The binder covers a patch of strands and loops on Immunodominant antigen B, from the Terrabacteria group. It is an antibody Fv whose heavy chain (HC) lies along one strand, while its light chain (LC) covers the following loop and nearby strands.

Target sequence: MKKLTKTFVASSIILGTALGVSVSADNVSSHEAHAASSQYWYKYNGYTASGGNFVLSSSFYNGLKAGNVEFNGVKVNSKYQAPNNSKDIYDQNFQQYKNHKANNVEFKIKPNTITLKQVKQKYGNHYDFQNPLNGPTKKKGDGLYSYQVGKGHIVFVVQNGYVTYANVS

Starting design: VH: EVQLVQSGAEVKKPGESLKISCRGSGYSSDRYRDGWVRQMPGKGLEWMGIIRPGSSRTRYSPSFQGQVTISADKSINTAYLQWSSLKASDTAMYYCARYNIDEDSEDNYNGYWGQGTLVTVSS VL: DIQMTQSPSSLSASVGDRVTITCRASQSPFGIFNWYQQKPGKTPKLLIYAGTNLKSGVPSRFSGSGSGTDFTLTISSLQPEDFATYYCQQRDGHFRWSFGQGTKVEIK

The predicted pose of the binder on its target:
């Protein structure tokens, strides 16, 4: 594989909302210059509630593993801390938000789109399970599936075999 | 029956180190997390951090990051809370609590709590 | 961080009164939400888990309700042994916990 130049190239993954198509995220912005291997970034742009399949992509998984994930211009990593400050951008809720950085982001995923089976196929079986907060009806397997992925972390909220929300940090 | 038994009360001077323990019994698996909670005299409950002994992964509350060390010895079903240099403001009751992380486990909802370890730090 | 704000910070009531304690999260929790009772000198005791479920052995006069950001603990008919401090707690899917400040219940 040829080594990429140091030129900053922004990649965006916008299309998941309407068409379910992902675009490669091999690049970083000019103000975020990075070393090639440790600087892999995943950048998502747009709404998530009309889609969400990007969480199953290898591009996203690798960005999460590197701790280099961005949603709509906001860098998300658990190392960022800004207590008592949250912000909604598009349909994502960013926690501990300051200066285009956030500790974590929560977002809805299109109903009946991503199955628990697909999550386990991509992320494996080494998860922590947590029963749901509450609800009028609980089916077996409903709850939170929490994955540590290298430097990143993702929680899938599962109801009736499908992911309804995700939280990335 | 699951029990968490904490080490006994400690009286220490500022600057001294301390390691307190929380030993579980009645569990047959390593699928749980142990958390530590501080309660200063007359005050409420404060989460300090949590560990998954099976993987040794930890999470710290921002207020306690770098102030304490949480560790575990899975072979003896024991979690630890450790200070390298105690301060008078560390005077408090310290609880451990344990939660199961398996799906469909009733213990996933419920935490089991140790009896507490009183730490007194005074000159 | 999810901040948990309890209301009131203290209250005084008579035996037989209905007592309501409210807990408000700074954002919707995505984990387990619990209520604890703590008597002076004692370990916290789980009353309500996952928002609404009564822990085995806890009197039925205790109940939990709520969703989203607003949660309520209710004691339908206060008894003398209910003198204690009550805490709400959430445990999120990133393995972080938050406690409310506590509500001290005093019996007249």
């Amino acid at each position: 594989m040829k080594k990429l130049t140091k030129t900053f190239v922004a990649s965006s993954i916008i299309l998941g909302t309407a068409l379910g198509v992902s675009v490669s995220a091999d690049n970083v912005s000019s103000h975020e210059a990075h070393a090639a291997s440790s600087q892999y970034w995943y950048k998502y742009n747009g709404y998530t509630a009309s889609g969400g399949n990007f969480v199953l992509s290898s591009s996203f998984y690798n960005g999460l593993k590197a701790g280099n994930v961005e949603f709509n211009g906001v860098k998300v990593n658990s190392k960022y801390q800004a207590p008592n400050n949250s912000k909604d951008i598009y349909d994502q809720n960013f926690q501990q938000y300051k200066n285009h950085k956030a500790n974590n982001v929560e977002f809805k995923i299109k109903p009946n789109t991503i199955t628990l089976k697909q999550v386990k196929q991509k992320y494996g079986n080494h998860y922590d399970f947590q029963n749901p907060l509450n609800g009028p009806t609980k089916k077996k397997g409903d709850g939170l599936y929490s994955y540590q992925v290298g430097k990143g972390h993702i929680v899938f909220v599962v109801q009736n075999g499908y992911v309804t929300y995700a939280n990335v940090s | 029956e699951v029990q968490l038994v904490q080490s006994g009360a400690e009286v220490k001077k500022p600057g001294e180190s301390l390691k307190i323990s929380c030993r579980g019994s009645g569990y047959s698996s390593d699928r749980y997390r142990d958390g530590w909670v501080r309660q200063m005299p007359g005050k409420g409950l404060e989460w300090m951090g949590i560990i998954r002994p099976g993987s040794s992964r930890t999470r710290y509350s921002p207020s306690f990051q770098g102030q304490v060390t949480i560790s575990a010895d899975k072979s003896i079903n024991t979690a630890y809370l450790q200070w390298s240099s105690l301060k008078a403001s560390d005077t408090a009751m310290y609880y451990c609590a344990r939660y199961n992380i398996d799906e469909d486990s009733e213990d996933n909802y419920n935490g089991y709590w140790g009896q507490g370890t009183l730490v007194t730090v005074s000159s | 961080d999810i901040q948990m704000t309890q209301s009131p910070s203290s209250l005084s009531a008579s035996v037989g009164d209905r007592v309501t304690i409210t807990c408000r999260a700074s954002q919707s929790p995505f984990g387990i939400f619990n209520w604890y009772q703590q008597k002076p000198g004692k370990t916290p005791k789980l009353l309500i888990y996952a928002g609404t479920n009564l822990k085995s052995g806890v009197p039925s006069r205790f109940s939990g309700s709520g969703s989203g950001t607003d949660f309520t603990l209710t004691i339908s008919s206060l008894q003398p042994e209910d003198f204690a401090t009550y805490y709400c707690q959430q445990r999120d899917g990133h393995f972080r916990w938050s406690f409310g400040q506590g509500t001290k219940v005093e019996i007249k």

Numbering is sequential along each chain, and residues without an HC or LC label belong to the target. At the start, HC Arg33 and HC Arg52 form salt bridges with Asp128, HC Ile101 pairs its backbone with that of Phe129, and LC Phe30 rests on Leu144, Val155 and Asn167. All structures and binding effects described here are computed, not measured.

## Candidate 1

With tyrosine in place of HC Asn100 and LC Gly51, and asparagine in place of LC His94, predicted binding holds steady. LC Tyr51 gains contact with Leu133 and Asn134, while HC Tyr100 finds no lasting partner. LC Asn94 gives up the histidine's hydrogen bonds to His153, Asn167 and Ser169. Gains and losses may cancel, and the starting design is kept.

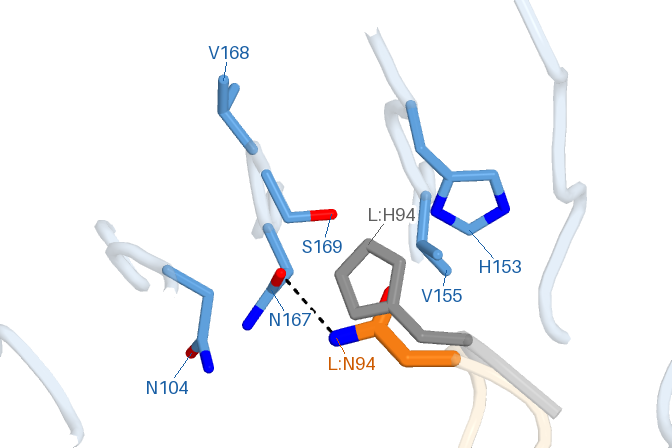
Asparagine (orange) in place of LC His94 (gray) is shown with target residues (blue) including His153, Asn167 and Ser169. Dashes in these pictures mark polar contacts in a single prediction; the text goes by what most predictions agree on, which may be fewer bonds.

## Candidate 2

Tyrosine in place of HC Ile101, glutamate in place of LC Ala50, glutamine in place of LC Gly51 and asparagine in place of LC Arg91 compute as negative for binding. The pose shifts. HC Tyr101 leans on Phe129 without the former backbone bond, perhaps because the ring is too bulky for close pairing. LC Asn91 loses the bond to Gln130, and the other new residues only skim the loop around Leu133.

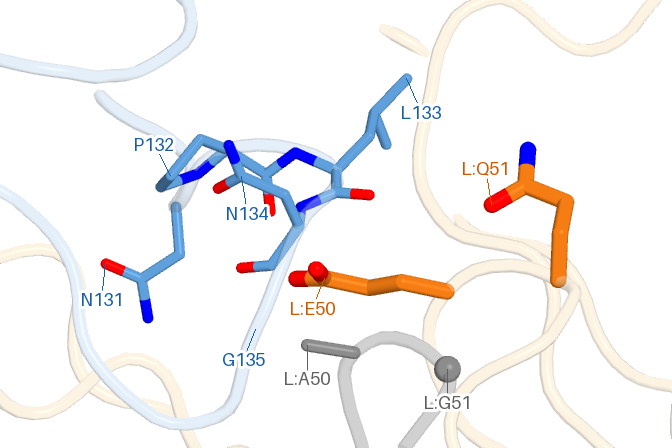
Glutamate in place of LC Ala50 and glutamine in place of LC Gly51 appear with Asn131 through Gly135.

## Candidate 3

With glutamate in place of HC Arg31 and LC Asp92, glutamine in place of HC Tyr109 and leucine in place of LC Phe95, binding is expected to decrease. The original residues engage Tyr127, Gln130, Asn131 and Asp128, respectively. No reliable pose emerges, so new contacts cannot explain the decline.

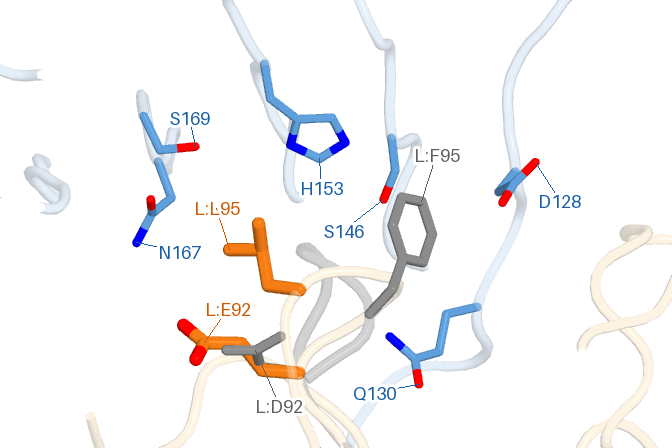
Leucine in place of LC Phe95 and glutamate in place of LC Asp92 are overlaid on the earlier pose, with Asp128, Gln130 and His153.

## Candidate 4

Aspartate in place of HC Arg31 and LC Gly31, tyrosine in place of LC Gly93 and valine in place of LC Arg96 push predicted binding sharply downward. Hydrogen bonds to Tyr127, Ser146 and Asn103 are at stake. Both glycines sit close to the target, so crowding is plausible, but the pose is too uncertain to confirm it.

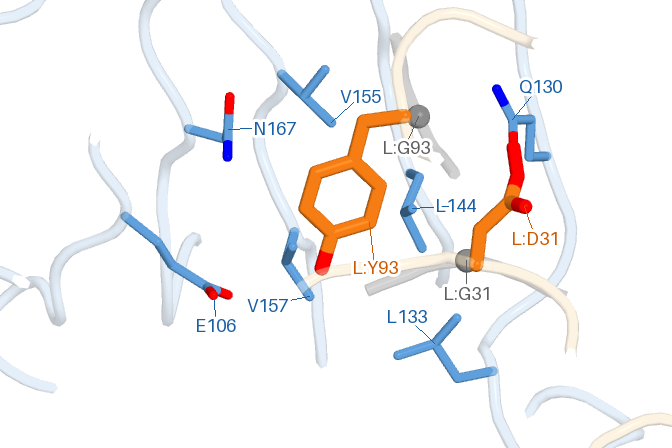
Tyrosine in place of LC Gly93 and aspartate in place of LC Gly31 appear with Gln130, Leu144 and Val155.

## Candidate 5

Threonine in place of HC Asn108, aspartate in place of HC Tyr109 and leucine in place of LC Ala50 are predicted to reduce affinity. The HC mutations remove hydrogen bonds and packing at Phe129 and Asn131. LC Leu50 meets Asn131 and makes a backbone bond with Asn134, apparently too little to compensate.

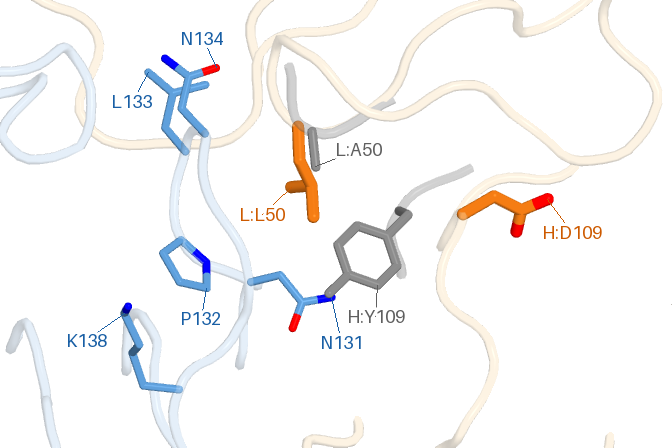
Leucine in place of LC Ala50 and aspartate in place of HC Tyr109 appear with Asn131 through Asn134.

## Candidate 6

The candidate with glycine in place of HC Arg31, tryptophan in place of HC Ile101 and serine in place of LC His94 is modelled to bind far less tightly than the best design so far. The replaced residues hydrogen-bond to Tyr127, Phe129 and the His153 patch. The candidate cannot be placed dependably, leaving the cause unresolved.

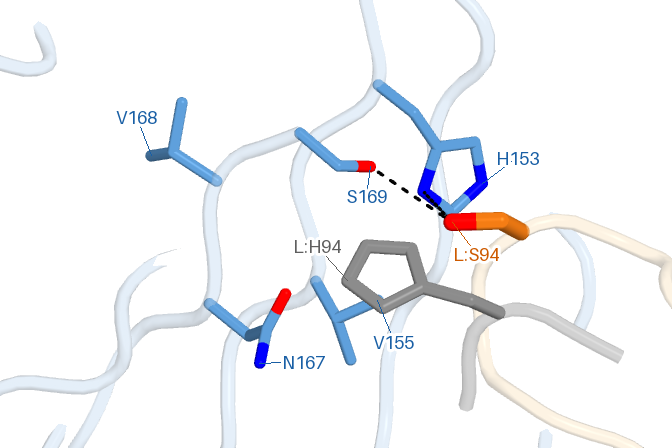
Serine in place of LC His94 appears with His153, Asn167 and Ser169.

## Candidate 7

With glutamate in place of HC Asp102, tryptophan in place of LC Ser28, serine in place of LC Gly31 and leucine in place of LC Asp92, predicted binding worsens. LC Leu92 trades a backbone bond to Gln130 for contact with Leu144, while the other new side chains remain peripheral. LC Arg91 also releases Gln130 and LC His94 releases Asn167, suggesting a disturbed CDR-L3 loop.

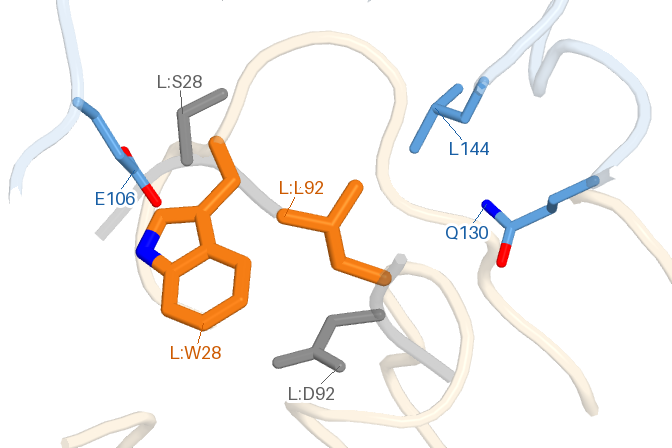
Tryptophan in place of LC Ser28 and leucine in place of LC Asp92 appear with Glu106, Gln130 and Leu144.

## Candidate 8

Leucine in place of LC Phe33, with alanine in place of LC Gly51 and LC Gly93, computes as positive for binding. The LC Leu33 backbone now bonds to Asn134, and LC Ala51 settles against the same residue. LC Ala93 loses a backbone bond to Ser146, but LC Phe95 gains contact with Gln130 and HC Arg31 forms a salt bridge with Asp128. Added methyl groups may refine the fit without crowding it. All three mutations are carried forward.

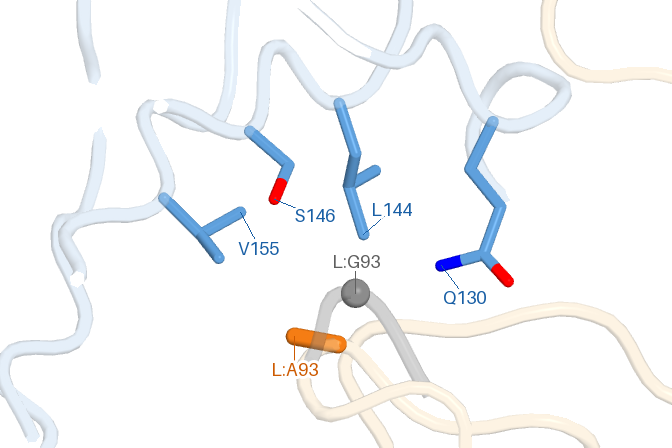
Alanine in place of LC Gly93 appears with Gln130, Leu144, Ser146 and Val155.

## Candidate 9

With tryptophan in place of HC Arg33, proline in place of HC Glu103, and threonine in place of HC Ile101 and LC Ile32, binding is expected to increase. In a shifted pose, HC Trp33 exchanges the Asp128 salt bridge for a hydrogen bond and packing. HC Thr101 also bonds to Asp128 and retains backbone pairing with Phe129. HC Pro103 loses a bond to Tyr127 but nestles among Tyr127, Phe129 and Tyr145, while LC Thr32 bonds to the backbone of Asn131 and Pro132.

Threonine keeps isoleucine's branching and adds a hydroxyl, which plausibly suits these polar partners, and proline offers the aromatic rings a nonpolar face. No mutation's contribution is isolated, and all four are carried forward.

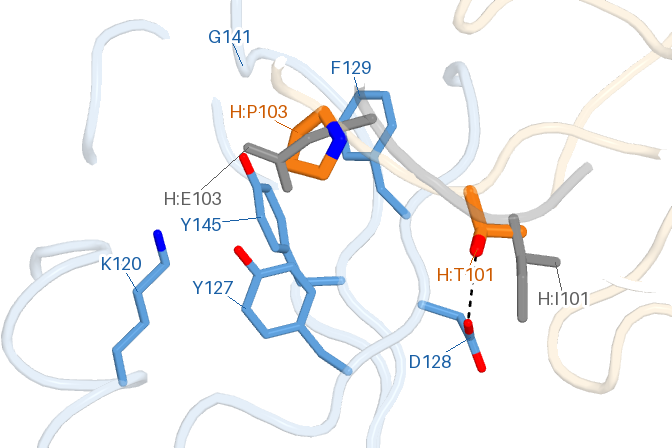
Proline in place of HC Glu103 and threonine in place of HC Ile101 appear with Tyr127, Asp128, Phe129 and Tyr145.

## Candidate 10

Arginine in place of HC Tyr99, phenylalanine in place of LC Leu33 and glutamine in place of LC Lys55 leave predicted binding about level. Either residue at LC position 33 merely grazes Leu133, and the other sites lack stable target contacts before and after, which may explain the indifference. Candidate 9 remains the best design so far.

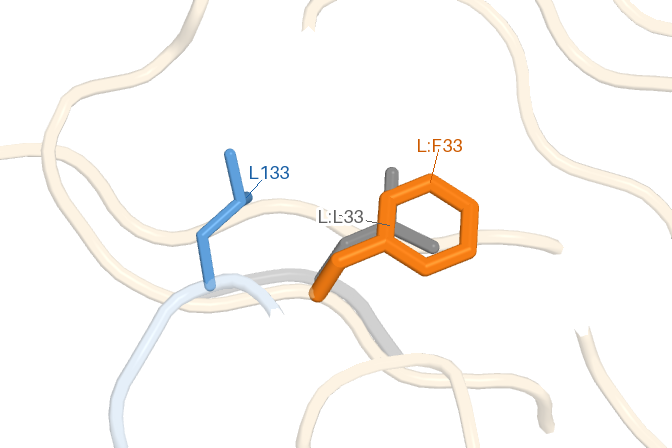
Phenylalanine in place of LC Leu33 appears with Leu133.

## Candidate 11

Leucine in place of HC Arg59 and LC Thr32, with asparagine in place of LC Ala93, is predicted to reduce affinity greatly. LC Leu32 contacts Gln130, Pro132 and Leu144, but its side chain cannot reproduce threonine's hydrogen bonds. LC Asn93 meets Val155 as LC Phe30 leaves it, suggesting competition for space. HC Leu59 loses only a faint contact with Gln148.

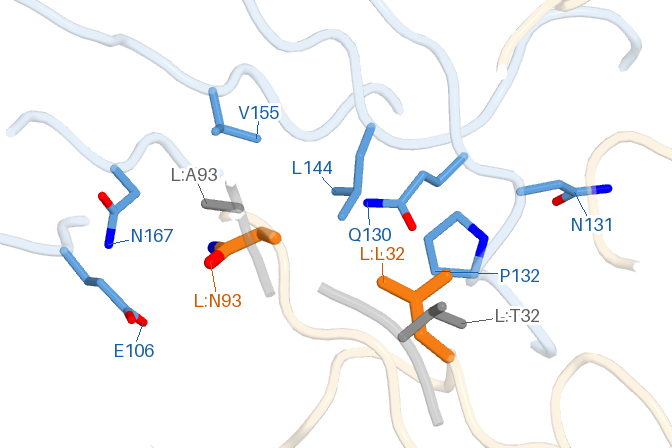
Leucine in place of LC Thr32 and asparagine in place of LC Ala93 appear with Gln130, Pro132 and Val155.

## Candidate 12

The candidate with valine in place of HC Thr101, methionine in place of HC Tyr109, asparagine in place of LC Thr32 and aspartate in place of LC Asn53 is modelled to bind far less tightly. Both threonines' hydrogen bonds disappear, as does the bond from LC position 53 to Gly135, and HC Met109 makes no stable contact. Valine mimics threonine's shape and asparagine its polarity, so these sites may need both properties together.

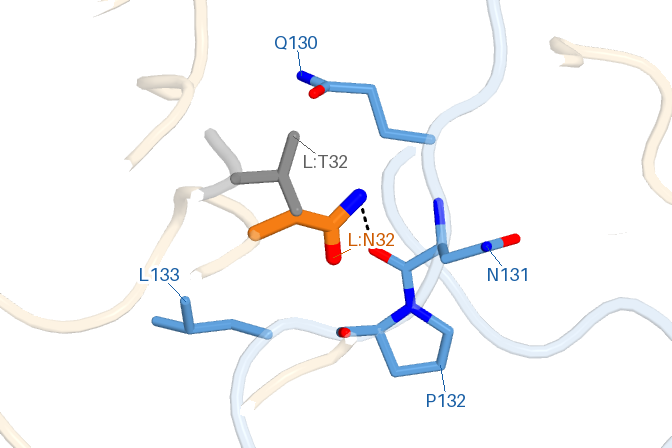
Asparagine in place of LC Thr32 appears with Gln130 through Leu133.

## Candidate 13

With serine in place of HC Arg31, isoleucine in place of LC Arg91 and leucine in place of LC Phe95, predicted binding worsens. HC Ser31 seems too short to reach the backbone of Asn125 and Tyr127. LC Ile91 loses the Gln130 bond, LC Leu95 loses contact with Ser146, and the unchanged HC Thr101 lets go of Asp128.

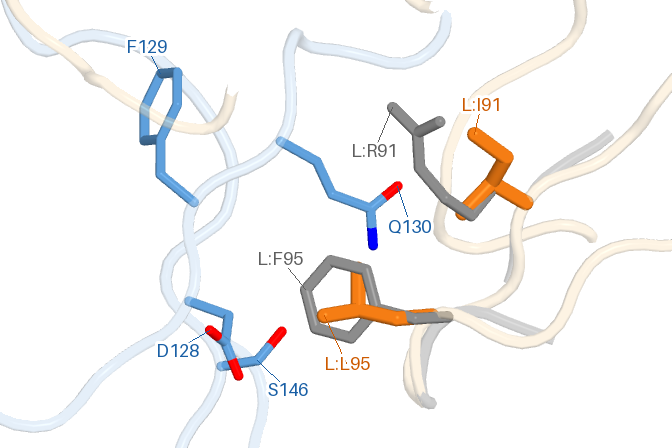
Leucine in place of LC Phe95 and isoleucine in place of LC Arg91 appear with Asp128, Gln130 and Ser146.

## Candidate 14

Aspartate in place of HC Thr101, leucine in place of LC Gln27, valine in place of LC Phe30 and histidine in place of LC Asp92 compute as strongly negative for binding. HC Asp101 puts a negative charge beside Asp128, probably turning attraction into repulsion. Of the phenylalanine's broad footprint, LC Val30 retains only Leu144, and LC His92 loses the backbone bond to Gln130. Closer contact between LC Leu27 and Gln95 does not appear to offset this.

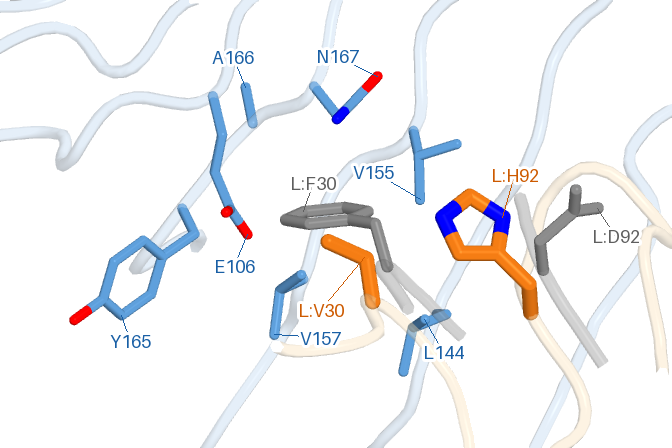
Valine in place of LC Phe30 and histidine in place of LC Asp92 appear with Leu144, Val155, Val157 and Tyr165.

## Candidate 15

With tyrosine in place of HC Arg57, leucine in place of LC Tyr49 and proline in place of LC Ala93, binding is expected to fall steeply. HC Tyr57 rests on Gln148, forfeiting a salt bridge with Asp128, and LC Leu49 hardly reaches Asn131. LC Pro93 engages His153 and Val155, but the pose shifts and HC Thr101 loses its bonds to Asp128 and Phe129, which likely costs more.

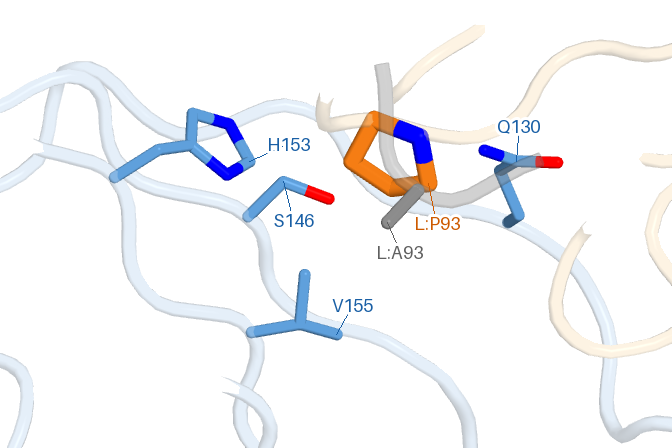
Proline in place of LC Ala93 appears with Gln130, Ser146, His153 and Val155.

## Candidate 16

Leucine in place of HC Asn108, histidine in place of LC Gln27, serine in place of LC Tyr49 and threonine in place of LC Ala93 push predicted binding downward. HC Leu108 loses a backbone bond to Asn131, and LC Ser49 loses the ring's contact with that residue. These losses may outweigh the new bond from LC His27 to Gln95 and the fit of LC Thr93 against Val155.

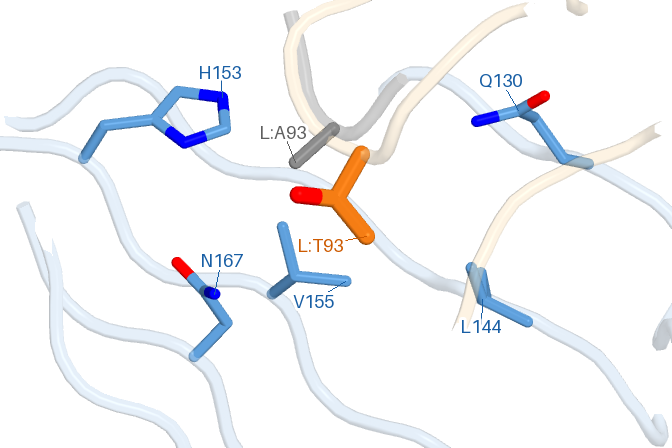
Threonine in place of LC Ala93 appears with Gln130, His153 and Val155.

## The resulting design

Candidate 9 is the best overall, with far better predicted binding than the start and a moderately confident interface. It carries HC Trp33, HC Thr101, HC Pro103, LC Thr32, LC Leu33, LC Ala51 and LC Ala93.

Final design: VH: EVQLVQSGAEVKKPGESLKISCRGSGYSSDRYWDGWVRQMPGKGLEWMGIIRPGSSRTRYSPSFQGQVTISADKSINTAYLQWSSLKASDTAMYYCARYNTDPDSEDNYNGYWGQGTLVTVSS VL: DIQMTQSPSSLSASVGDRVTITCRASQSPFGTLNWYQQKPGKTPKLLIYAATNLKSGVPSRFSGSGSGTDFTLTISSLQPEDFATYYCQQRDAHFRWSFGQGTKVEIK

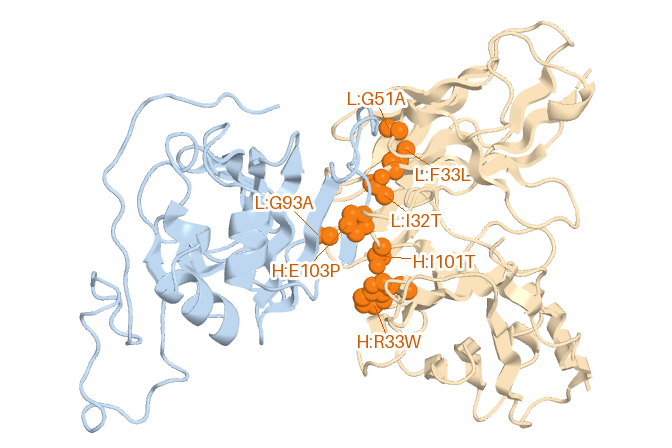
The whole complex shows the target in pale blue and the binder in pale orange, with mutated side chains as orange spheres.

Because mutations come in groups, preferences at single positions are inferences. The predictions favor surrounding Asp128 with hydrogen-bond donors and positive charge, supplied by HC Trp33, HC Thr101, HC Arg52 and HC Arg57. They also favor bonds to the target's backbone from the long HC Arg31, the main chain of HC Thr101 and the hydroxyl of LC Thr32. Rings suit the remaining surfaces: HC Pro103 by Tyr127 and Phe129, LC Phe30 across the hydrophobic patch around Leu144 and Val155, LC Tyr49 at Asn131, and LC Phe95 beside Gln130.

The changes to avoid, by the same predictions, are negative charge near Asp128, bulky rings at HC position 101, anything larger than alanine at LC position 93, and trading the threonines' hydrogen bonds or the LC Asp92 backbone bond for extra packing.